Side-chain replacements in a nanobody designed against a DNA stabilization protein

The starting design was a nanobody (VHH) that sat against the N-terminal helix and neighbouring loops of a DNA stabilization protein from Xanthomonadaceae. All structures and changes in binding described here came from computational prediction, and none was measured.

Target sequence: MTTVAQIVARSLRLLRVVDSNEAPEAEDFETARIALNGMMRRWEANGLALGWQPVETLAETLPAPAEAEQAIAYNLALILRPEYGANLEPDVVQTANEGLAELRRDMLVANPLVLRQRLPGCGRYNIYTDEYEG

Starting design: QVQLVESGGGLVQAGGSLRLSCAASGSLSSLDFVGWYRQAPGKQRELVAAIFGKHATLYADSVKGRFTISRDNAKNTVYLQMNSLKPGDTAVYYCNLDRPEGGREVDYWGQGTQVTVSS

Structure prediction before any mutation:
Amino acid sequence: MTTVAQIVARSLRLLRVVDSNEAPEAEDFETARIALNGMMRRWEANGLALGWQPVETLAETLPAPAEAEQAIAYNLALILRPEYGANLEPDVVQTANEGLAELRRDMLVANPLVLRQRLPGCGRYNIYTDEYEG
Amino acid sequence: QVQLVESGGGLVQAGGSLRLSCAASGSLSSLDFVGWYRQAPGKQRELVAAIFGKHATLYADSVKGRFTISRDNAKNTVYLQMNSLKPGDTAVYYCNLDRPEGGREVDYWGQGTQVTVSS
């Protein structure tokens, strides 16, 4: 069980905002929560339906499968990077992209009968969690 | 492997105070996220308060102004001072440590400590 606050903390850590002069504030966590909802909505609109429900508080359990947690945290760091002027290490960027691609591949493999929503004959299904969106 | 041991729970009258402690078996760093969570019977576990790094503190709306989280790095311990306790605060309280290890994010949980607030 992972909360929204934990995911946000992981993203802020990747952005290296834990330096003593730029220690994160509660406002940074709230900004990240809003960005998280936006990112996950965009993922869903682009066919990666993980069963996301918008999160209203940092204290909530992350409404996503455990297998998606790293991809979410790393991609959230990519989204937040411009606000912090951060230079993410290349391996962080690669891990974010690979994690998202892996989630997409797992959806295609697990349920090919729903491929029609993205491309004729392509589906959206997360094999890691065996979850599917109706 | 890090072990977390919660203590300080117990039975207290409404309006009373308790101080929970979460002792870590290893050093706490500026990269650590430490959270207090609670779970009442039949409910989902919820974050109550957290501290990230030196000073970033978070509180659930239901406990703001009543609970204070703090951190003593010399003792590798995080505290939750709970004032003005209400029967609705009755739950098992868990300590959580979220940190990077070996290039991945991991978390650890304590066994929990029971807090019971009588009316």
């Amino acid at each position: 069980m992972t909360t929204v606050a934990q995911i946000v903390a992981r993203s802020l850590r990747l952005l290296r905002v834990v330096d003593s002069n730029e220690a994160p504030e509660a406002e940074d966590f709230e900004t990240a929560r809003i960005a998280l909802n936006g990112m996950m909505r965009r993922w869903e609109a682009n066919g990666l339906a993980l069963g996301w429900q918008p999160v209203e508080t940092l204290a909530e359990t992350l409404p996503a499968p455990a297998e998606a947690e790293q991809a979410i945290a790393y991609n959230l760091a990519l989204i937040l990077r411009p606000e912090y002027g951060a230079n993410l290490e290349p391996d962080v960027v690669q891990t974010a992209n690979e994690g998202l691609a892996e989630l997409r591949r797992d959806m295609l493999v697990a349920n090919p009968l729903v491929l029609r929503q993205r491309l004729p004959g392509c589906g959206r299904y997360n094999i890691y969690t065996d979850e599917y969106e109706g | 492997q890090v072990q977390l041991v919660e203590s300080g729970g117990g039975l207290v009258q409404a309006g009373g105070s308790l101080r929970l402690s979460c002792a870590a078996s290893g050093s706490l760093s500026s990269l650590d996220f430490v959270g207090w969570y609670r779970q009442a019977p039949g409910k989902q576990r919820e974050l109550v308060a957290a501290i990230f790094g030196k000073h970033a503190t978070l509180y659930a709306d239901s406990v703001k102004g009543r609970f204070t989280i703090s951190r003593d790095n010399a003792k590798n311990t995080v505290y939750l001072q709970m004032n003005s306790l209400k029967p609705g605060d009755t739950a098992v309280y868990y300590c959580n440590l979220d940190r990077p290890e070996g290039g991945r994010e991991v978390d650890y949980w304590g066994q929990g400590t029971q807090v019971t607030v009588s009316s």

Residues are numbered sequentially along each chain, not by an antibody scheme, and belong to the binder unless marked as the target's. F33 in CDR1 lay on target A5, Q6 and A9, while F52 in CDR2 reached between that helix and the following loop. In CDR3, the acidic D98 and E105 faced target R10 and R13. The framework also took part, with Y37 hydrogen-bonding to target T3 and Q6. Each candidate was made from, and compared with, the best design so far, called the working design.

The first candidate combined F33V with A56Y, removing the ring on the target helix and enlarging a CDR2 alanine that touched target P24. The predicted effect was strongly negative. Y56 reached target A26, F29 and L58, but V33 only grazed target A9 and R13, and F52 lost its packing against target R13, V18 and P24. Either the missing ring or the added bulk could have unsettled the fit.

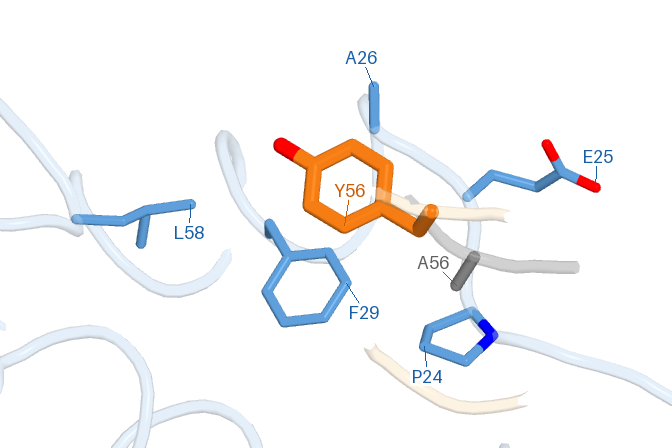
A56Y beside target P24, A26, F29 and L58, with the old side chain gray, the new one orange and the target's residues blue. In every panel, a dashed line is a polar contact in that particular model; the discussion ignores those that don't recur across predictions.

Next came H55R in CDR2 and P100E in CDR3. H55 had no stable partner, and P100 rested against target R13. The predicted effect was positive, and this became the working design. R55 formed a salt bridge with target E25, which A56 now touched too, while E100 hardly met target R13. The new charge pair seemed the likelier source of the gain, though the replacements came together.

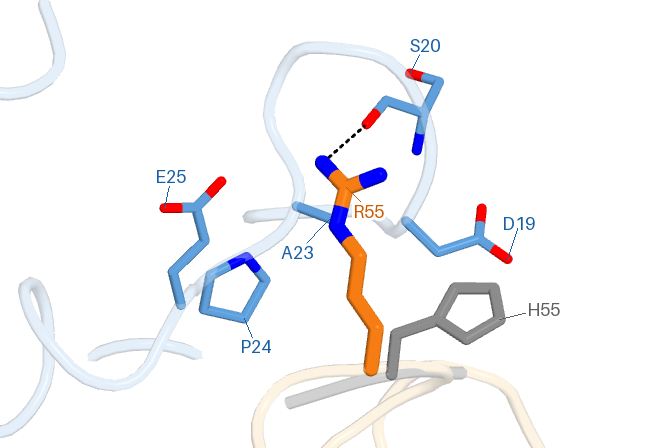
H55R near target A23, P24 and E25.

F33V was then paired with D98N. F33 covered target A5, Q6 and A9, and D98 hydrogen-bonded to target Q6 and formed salt bridges with target R10 and R13. The pair had a strongly negative predicted effect. No reliable bound arrangement emerged, so new contacts could not be read. Asparagine keeps the shape of aspartate without its charge, a plausible handicap beside two arginines, but the ring was gone as well.

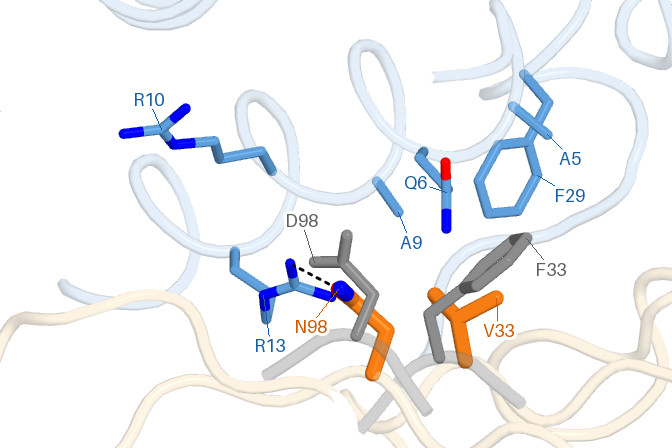
D98N and F33V with target A5, Q6, A9, R10 and R13.

R55Y and A56W placed two aromatics in CDR2, where R55 had paired with target E25 and A56 had touched target P24 and E25. Here the predicted effect was negative. Y55 only brushed target E22 and A23, W56 leaned on target F29, and Y37 lost target M1. The new ring contact apparently did not make up for the salt bridge and packing given up.

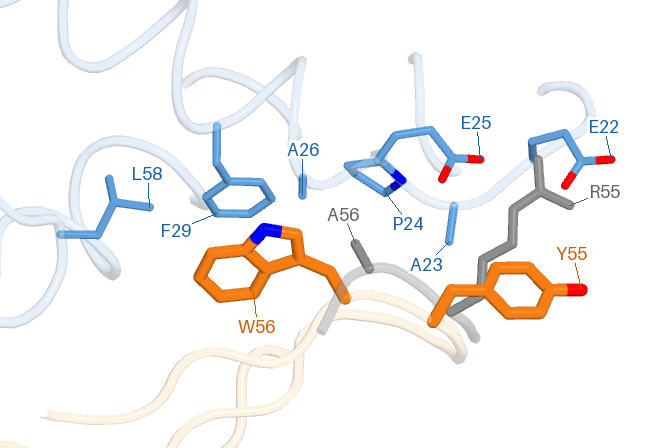
A56W and R55Y among target E22, A23, P24, E25 and F29.

Another candidate carried F52Y and D98L. F52 nestled among target A9, L12, R13, P24 and F29, while D98 held target Q6, R10 and R13. The predicted effect was sharply negative, and the binder could not be placed with confidence. Leucine's side chain offers neither charge nor hydrogen bonds, which made it the more suspect replacement, although this pair could not settle the matter.

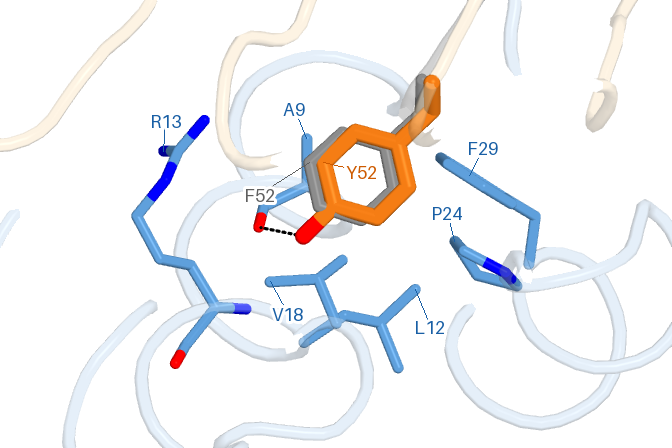
F52Y surrounded by target A9, L12, R13, P24 and F29.

D32N and L58I followed. D32 in CDR1 skimmed target R13, and the binder's L58 in CDR2 lay against target F29 and the target's own L58. The predicted effect was roughly neutral, so the working design stayed. I58 kept both partners, and N32 had no lasting contact. L47 gained target T3, while D98 lost its packing against target R10 and D107 its hydrogen bond to target Q6. Isoleucine seemed an adequate substitute on this hydrophobic patch.

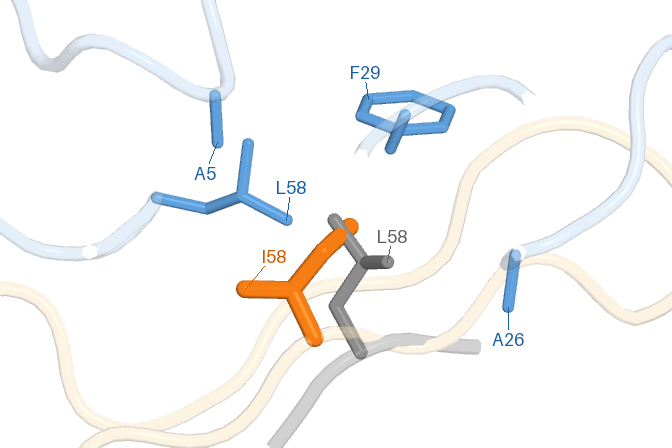
Binder L58I facing target A5, A26, F29 and L58.

L31N was tried with F52Y. L31 in CDR1 touched target R13 and bonded to it through its own backbone, and F52 filled the largely hydrophobic site beside the target helix. Their predicted effect was about neutral, and neither was kept. N31 preserved both contacts, as fits a bond that needs no particular side chain. Y52 hydrogen-bonded to the backbone of target R13 and met target V18, but no longer packed against target L12 or R13, so gains and losses may have cancelled.

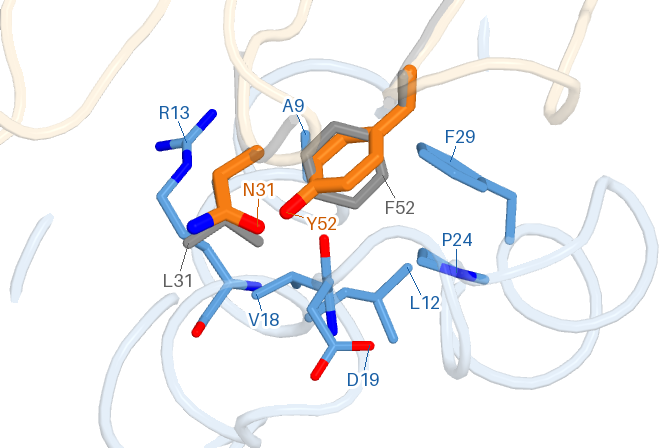
F52Y and L31N near target A9, L12, R13, V18 and P24.

L58N and D98N put amides in place of the leucine on target F29 and L58 and the aspartate between target Q6, R10 and R13. The predicted effect proved strongly negative, with no dependable model of the complex. A polar group on a hydrophobic patch and a lost charge could each have contributed.

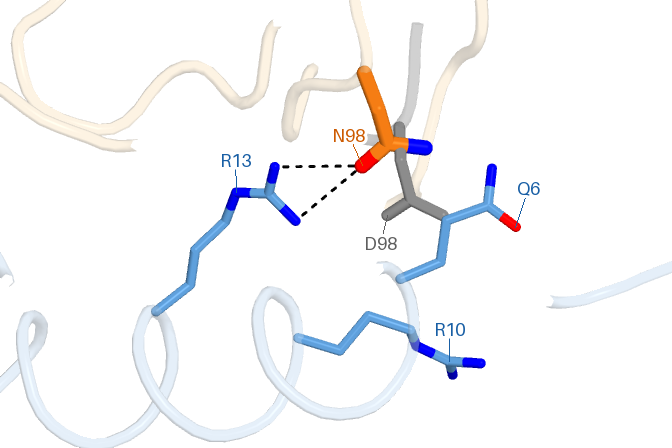
D98N beside target Q6, R10 and R13.

The next candidate joined F33V to E105D. F33 spanned target A5, Q6 and A9, while E105 lay along target R10 and formed a salt bridge with target R13. A large negative predicted effect followed. D105 kept both interactions, but V33 held only target A9, and A56 lost target E25. This pointed toward valine being too small to cover the helix, in keeping with both earlier candidates that contained it.

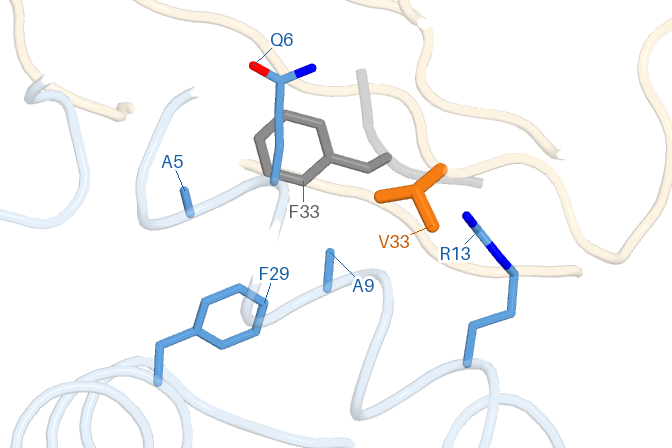
F33V against target A5, Q6 and A9.

L31R and D98L both replaced residues that touched target R13, with D98 also engaging target Q6 and R10. The predicted effect was heavily negative, and the binder's position became uncertain. Adding a positive charge while removing a negative one probably made this surface a poor match for the target's arginines.

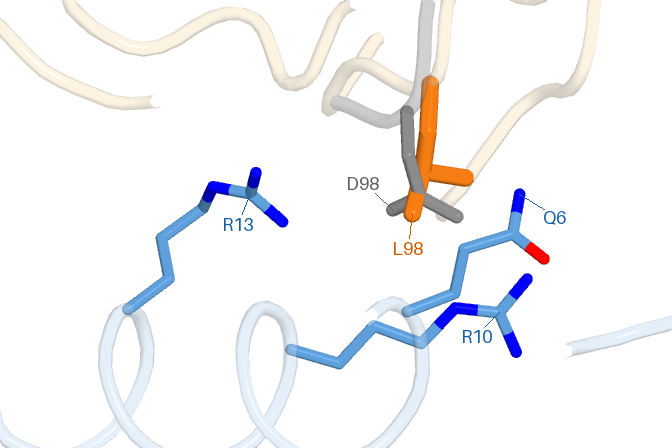
D98L with target Q6, R10 and R13.

K54P was tested alone, at a CDR2 position where lysine made no consistent contact. Its predicted effect was positive, and it joined H55R and P100E in the working design. P54 settled against target A23. Proline restricts the backbone, so it may have steadied the loop as well as adding a small nonpolar contact.

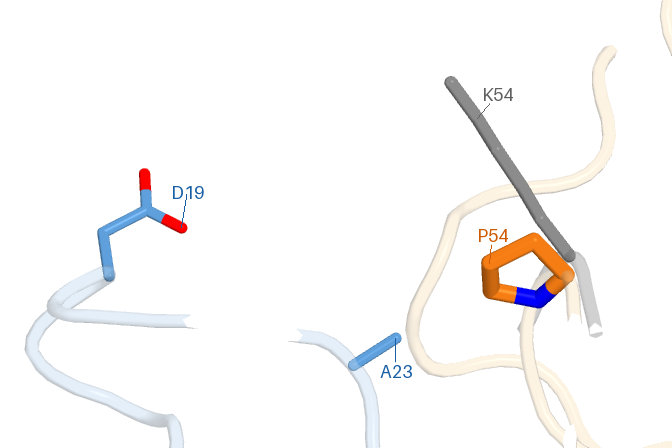
K54P near target D19 and A23.

F52T came with D98N, replacing the ring among target A9, L12, R13, P24 and F29 and the aspartate that engaged target Q6, R10 and R13. The predicted effect was strongly negative, and the model was too uncertain to show new contacts. Threonine was probably too small and polar to fill the ring's site, but its share could not be separated from that of the lost charge.

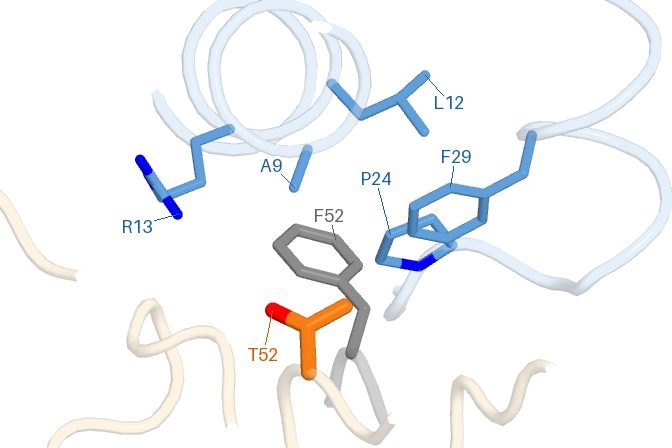
F52T among target A9, L12, R13, P24 and F29.

R55M, on its own, replaced the arginine paired with target E25. The predicted effect came out negative. M55 found no regular partner. Since methionine is long and flexible but uncharged, this supported the inference that the salt bridge gave arginine its advantage over histidine and tyrosine too.

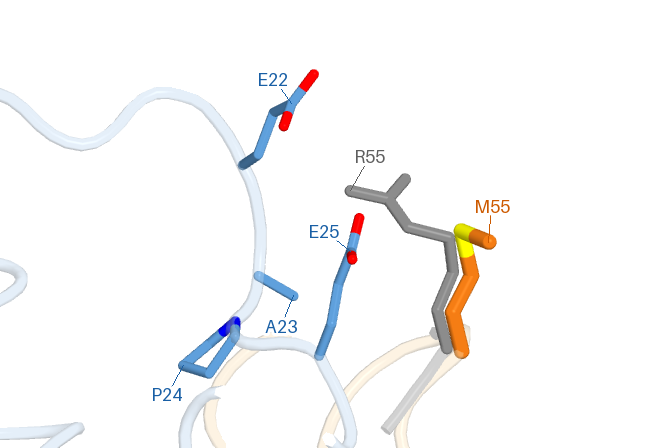
R55M beside target E22, A23, P24 and E25.

F33R and G103I changed the ring over target A5, Q6 and A9 and a CDR3 glycine that just reached target Y74. Together they had a strongly negative predicted effect and left no trustworthy pose. Arginine probably suited neither the small nonpolar side chains nor the nearby positive charges of the target helix, and isoleucine may have strained CDR3.

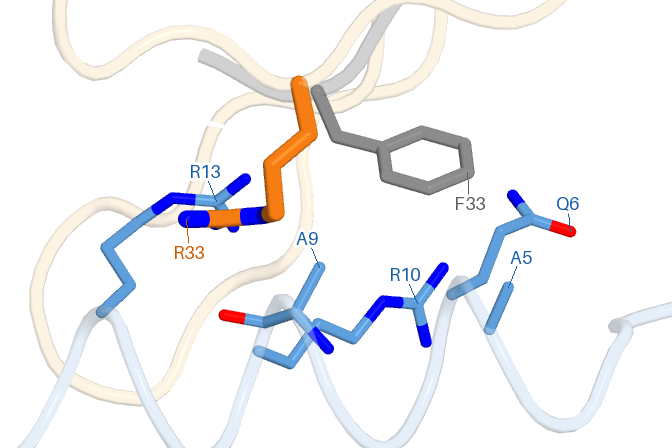
F33R, laid onto the working design's pose, with target A5, Q6, A9, R10 and R13.

F52Y was next combined with E105F. F52 touched target A9, L12, R13, P24 and F29, and E105 met target R10 and paired with target R13. The predicted effect was positive, and both replacements entered the working design. Y52 again bonded to the backbone of target R13. F105 gave up the salt bridge but spread across target R10, L14, A73 and Y74. P54 also gained target S20, and R55 reached target A23 and the backbone of target N21. Because F52Y had brought no net gain alongside L31N, the new hydrophobic packing of F105 was a likely contributor, though neither replacement was isolated.

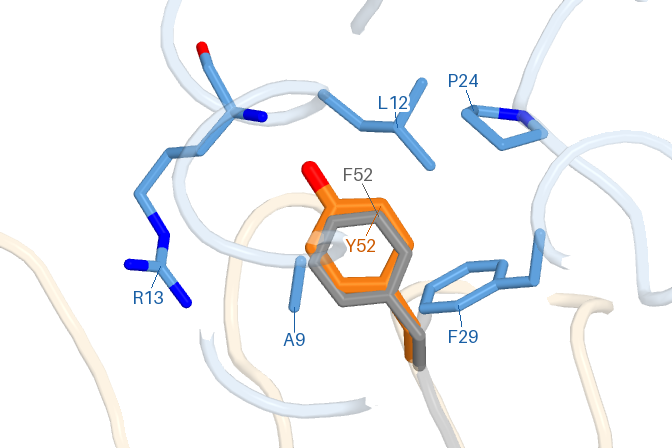
F52Y with target A9, L12, R13, P24 and F29.

L58V and N96R shortened the leucine lying on target A26, F29 and L58 and lengthened a CDR3 residue that only grazed target Q6. This candidate had a negative predicted effect. V58 kept target F29 and L58 and traded target A26 for A5, while R96 hydrogen-bonded to target Q6 and the backbone of target M1. L47 gained target T3, but Y37 lost its bond to target Q6, and P54 and R55 lost their packing against target S20 and A23, respectively. Arginine may have competed with Y37 for the glutamine, or the shorter valine may have altered how CDR2 sat.

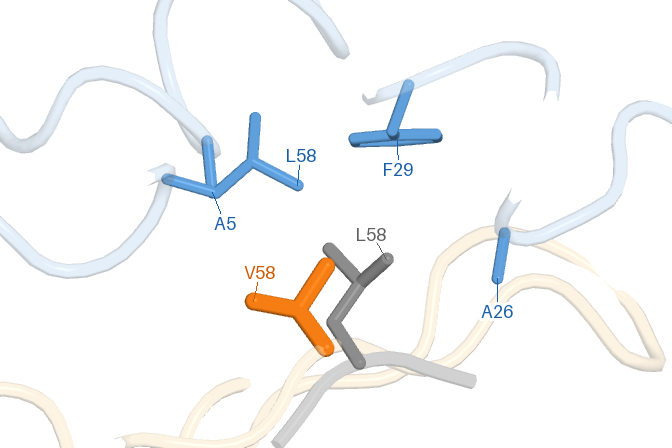
Binder L58V facing target A5, A26, F29 and L58.

D32S and D98F replaced two aspartates, the first lightly touching target R13 and the second bonded to target Q6, R10 and R13. The predicted effect was strongly negative, and the binder shifted on the target. S32 still skimmed target R13, while F98 lay against target T2 and Q6 without the salt bridges. Y37 gained target A59 but lost target M1 and its bond to target Q6, and Y52 took over the contact with target V18 from L31. Every candidate lacking D98 had fared far worse, which suggested that its charge mattered, even though it was never replaced alone.

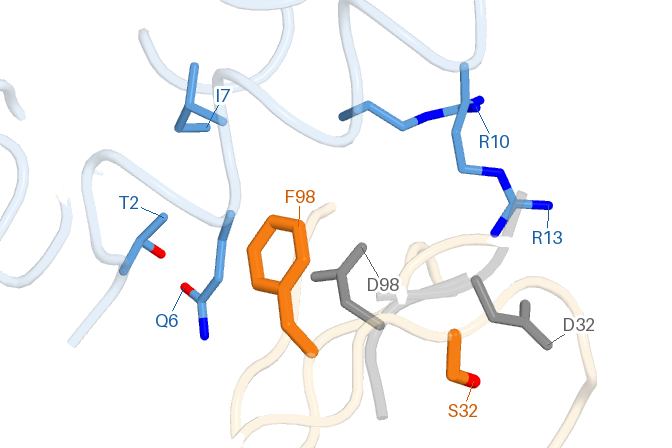
D98F and D32S near target T2, Q6, R10 and R13.

The best design overall carried F52Y, K54P, H55R, P100E and E105F. Its predicted binding was far better than that of the starting design, and its interface was modelled with confidence. In that model, E100 also formed a salt bridge with target R16.

Final design: QVQLVESGGGLVQAGGSLRLSCAASGSLSSLDFVGWYRQAPGKQRELVAAIYGPRATLYADSVKGRFTISRDNAKNTVYLQMNSLKPGDTAVYYCNLDREEGGRFVDYWGQGTQVTVSS

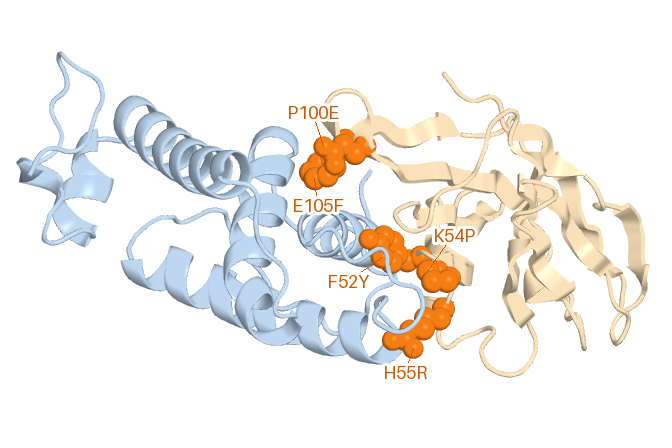
The whole final complex, with the target pale blue, the binder pale orange and the side chains that differ from the start as orange spheres.

Against this target, the predictions favored a binder that covered the N-terminal helix with phenylalanine at position 33 and met target Q6, R10 and R13 with aspartate at 98, while the framework's Y37 bonded to target T3 and Q6. In CDR2, they favored an aromatic ring at 52, proline at 54 against target A23, arginine at 55 opposite target E25, and leucine or isoleucine at 58 on target F29 and L58. Phenylalanine at 105, introduced together with tyrosine at 52, appeared to suit the hydrophobic patch around target L14, A73 and Y74, so not every acid near the arginines needed keeping. The changes to avoid, judging mostly from paired replacements, were a small or positively charged side chain at 33, loss of the charge at 98 or 55, a small polar residue at 52 or 58, and a bulky aromatic in place of alanine at 56.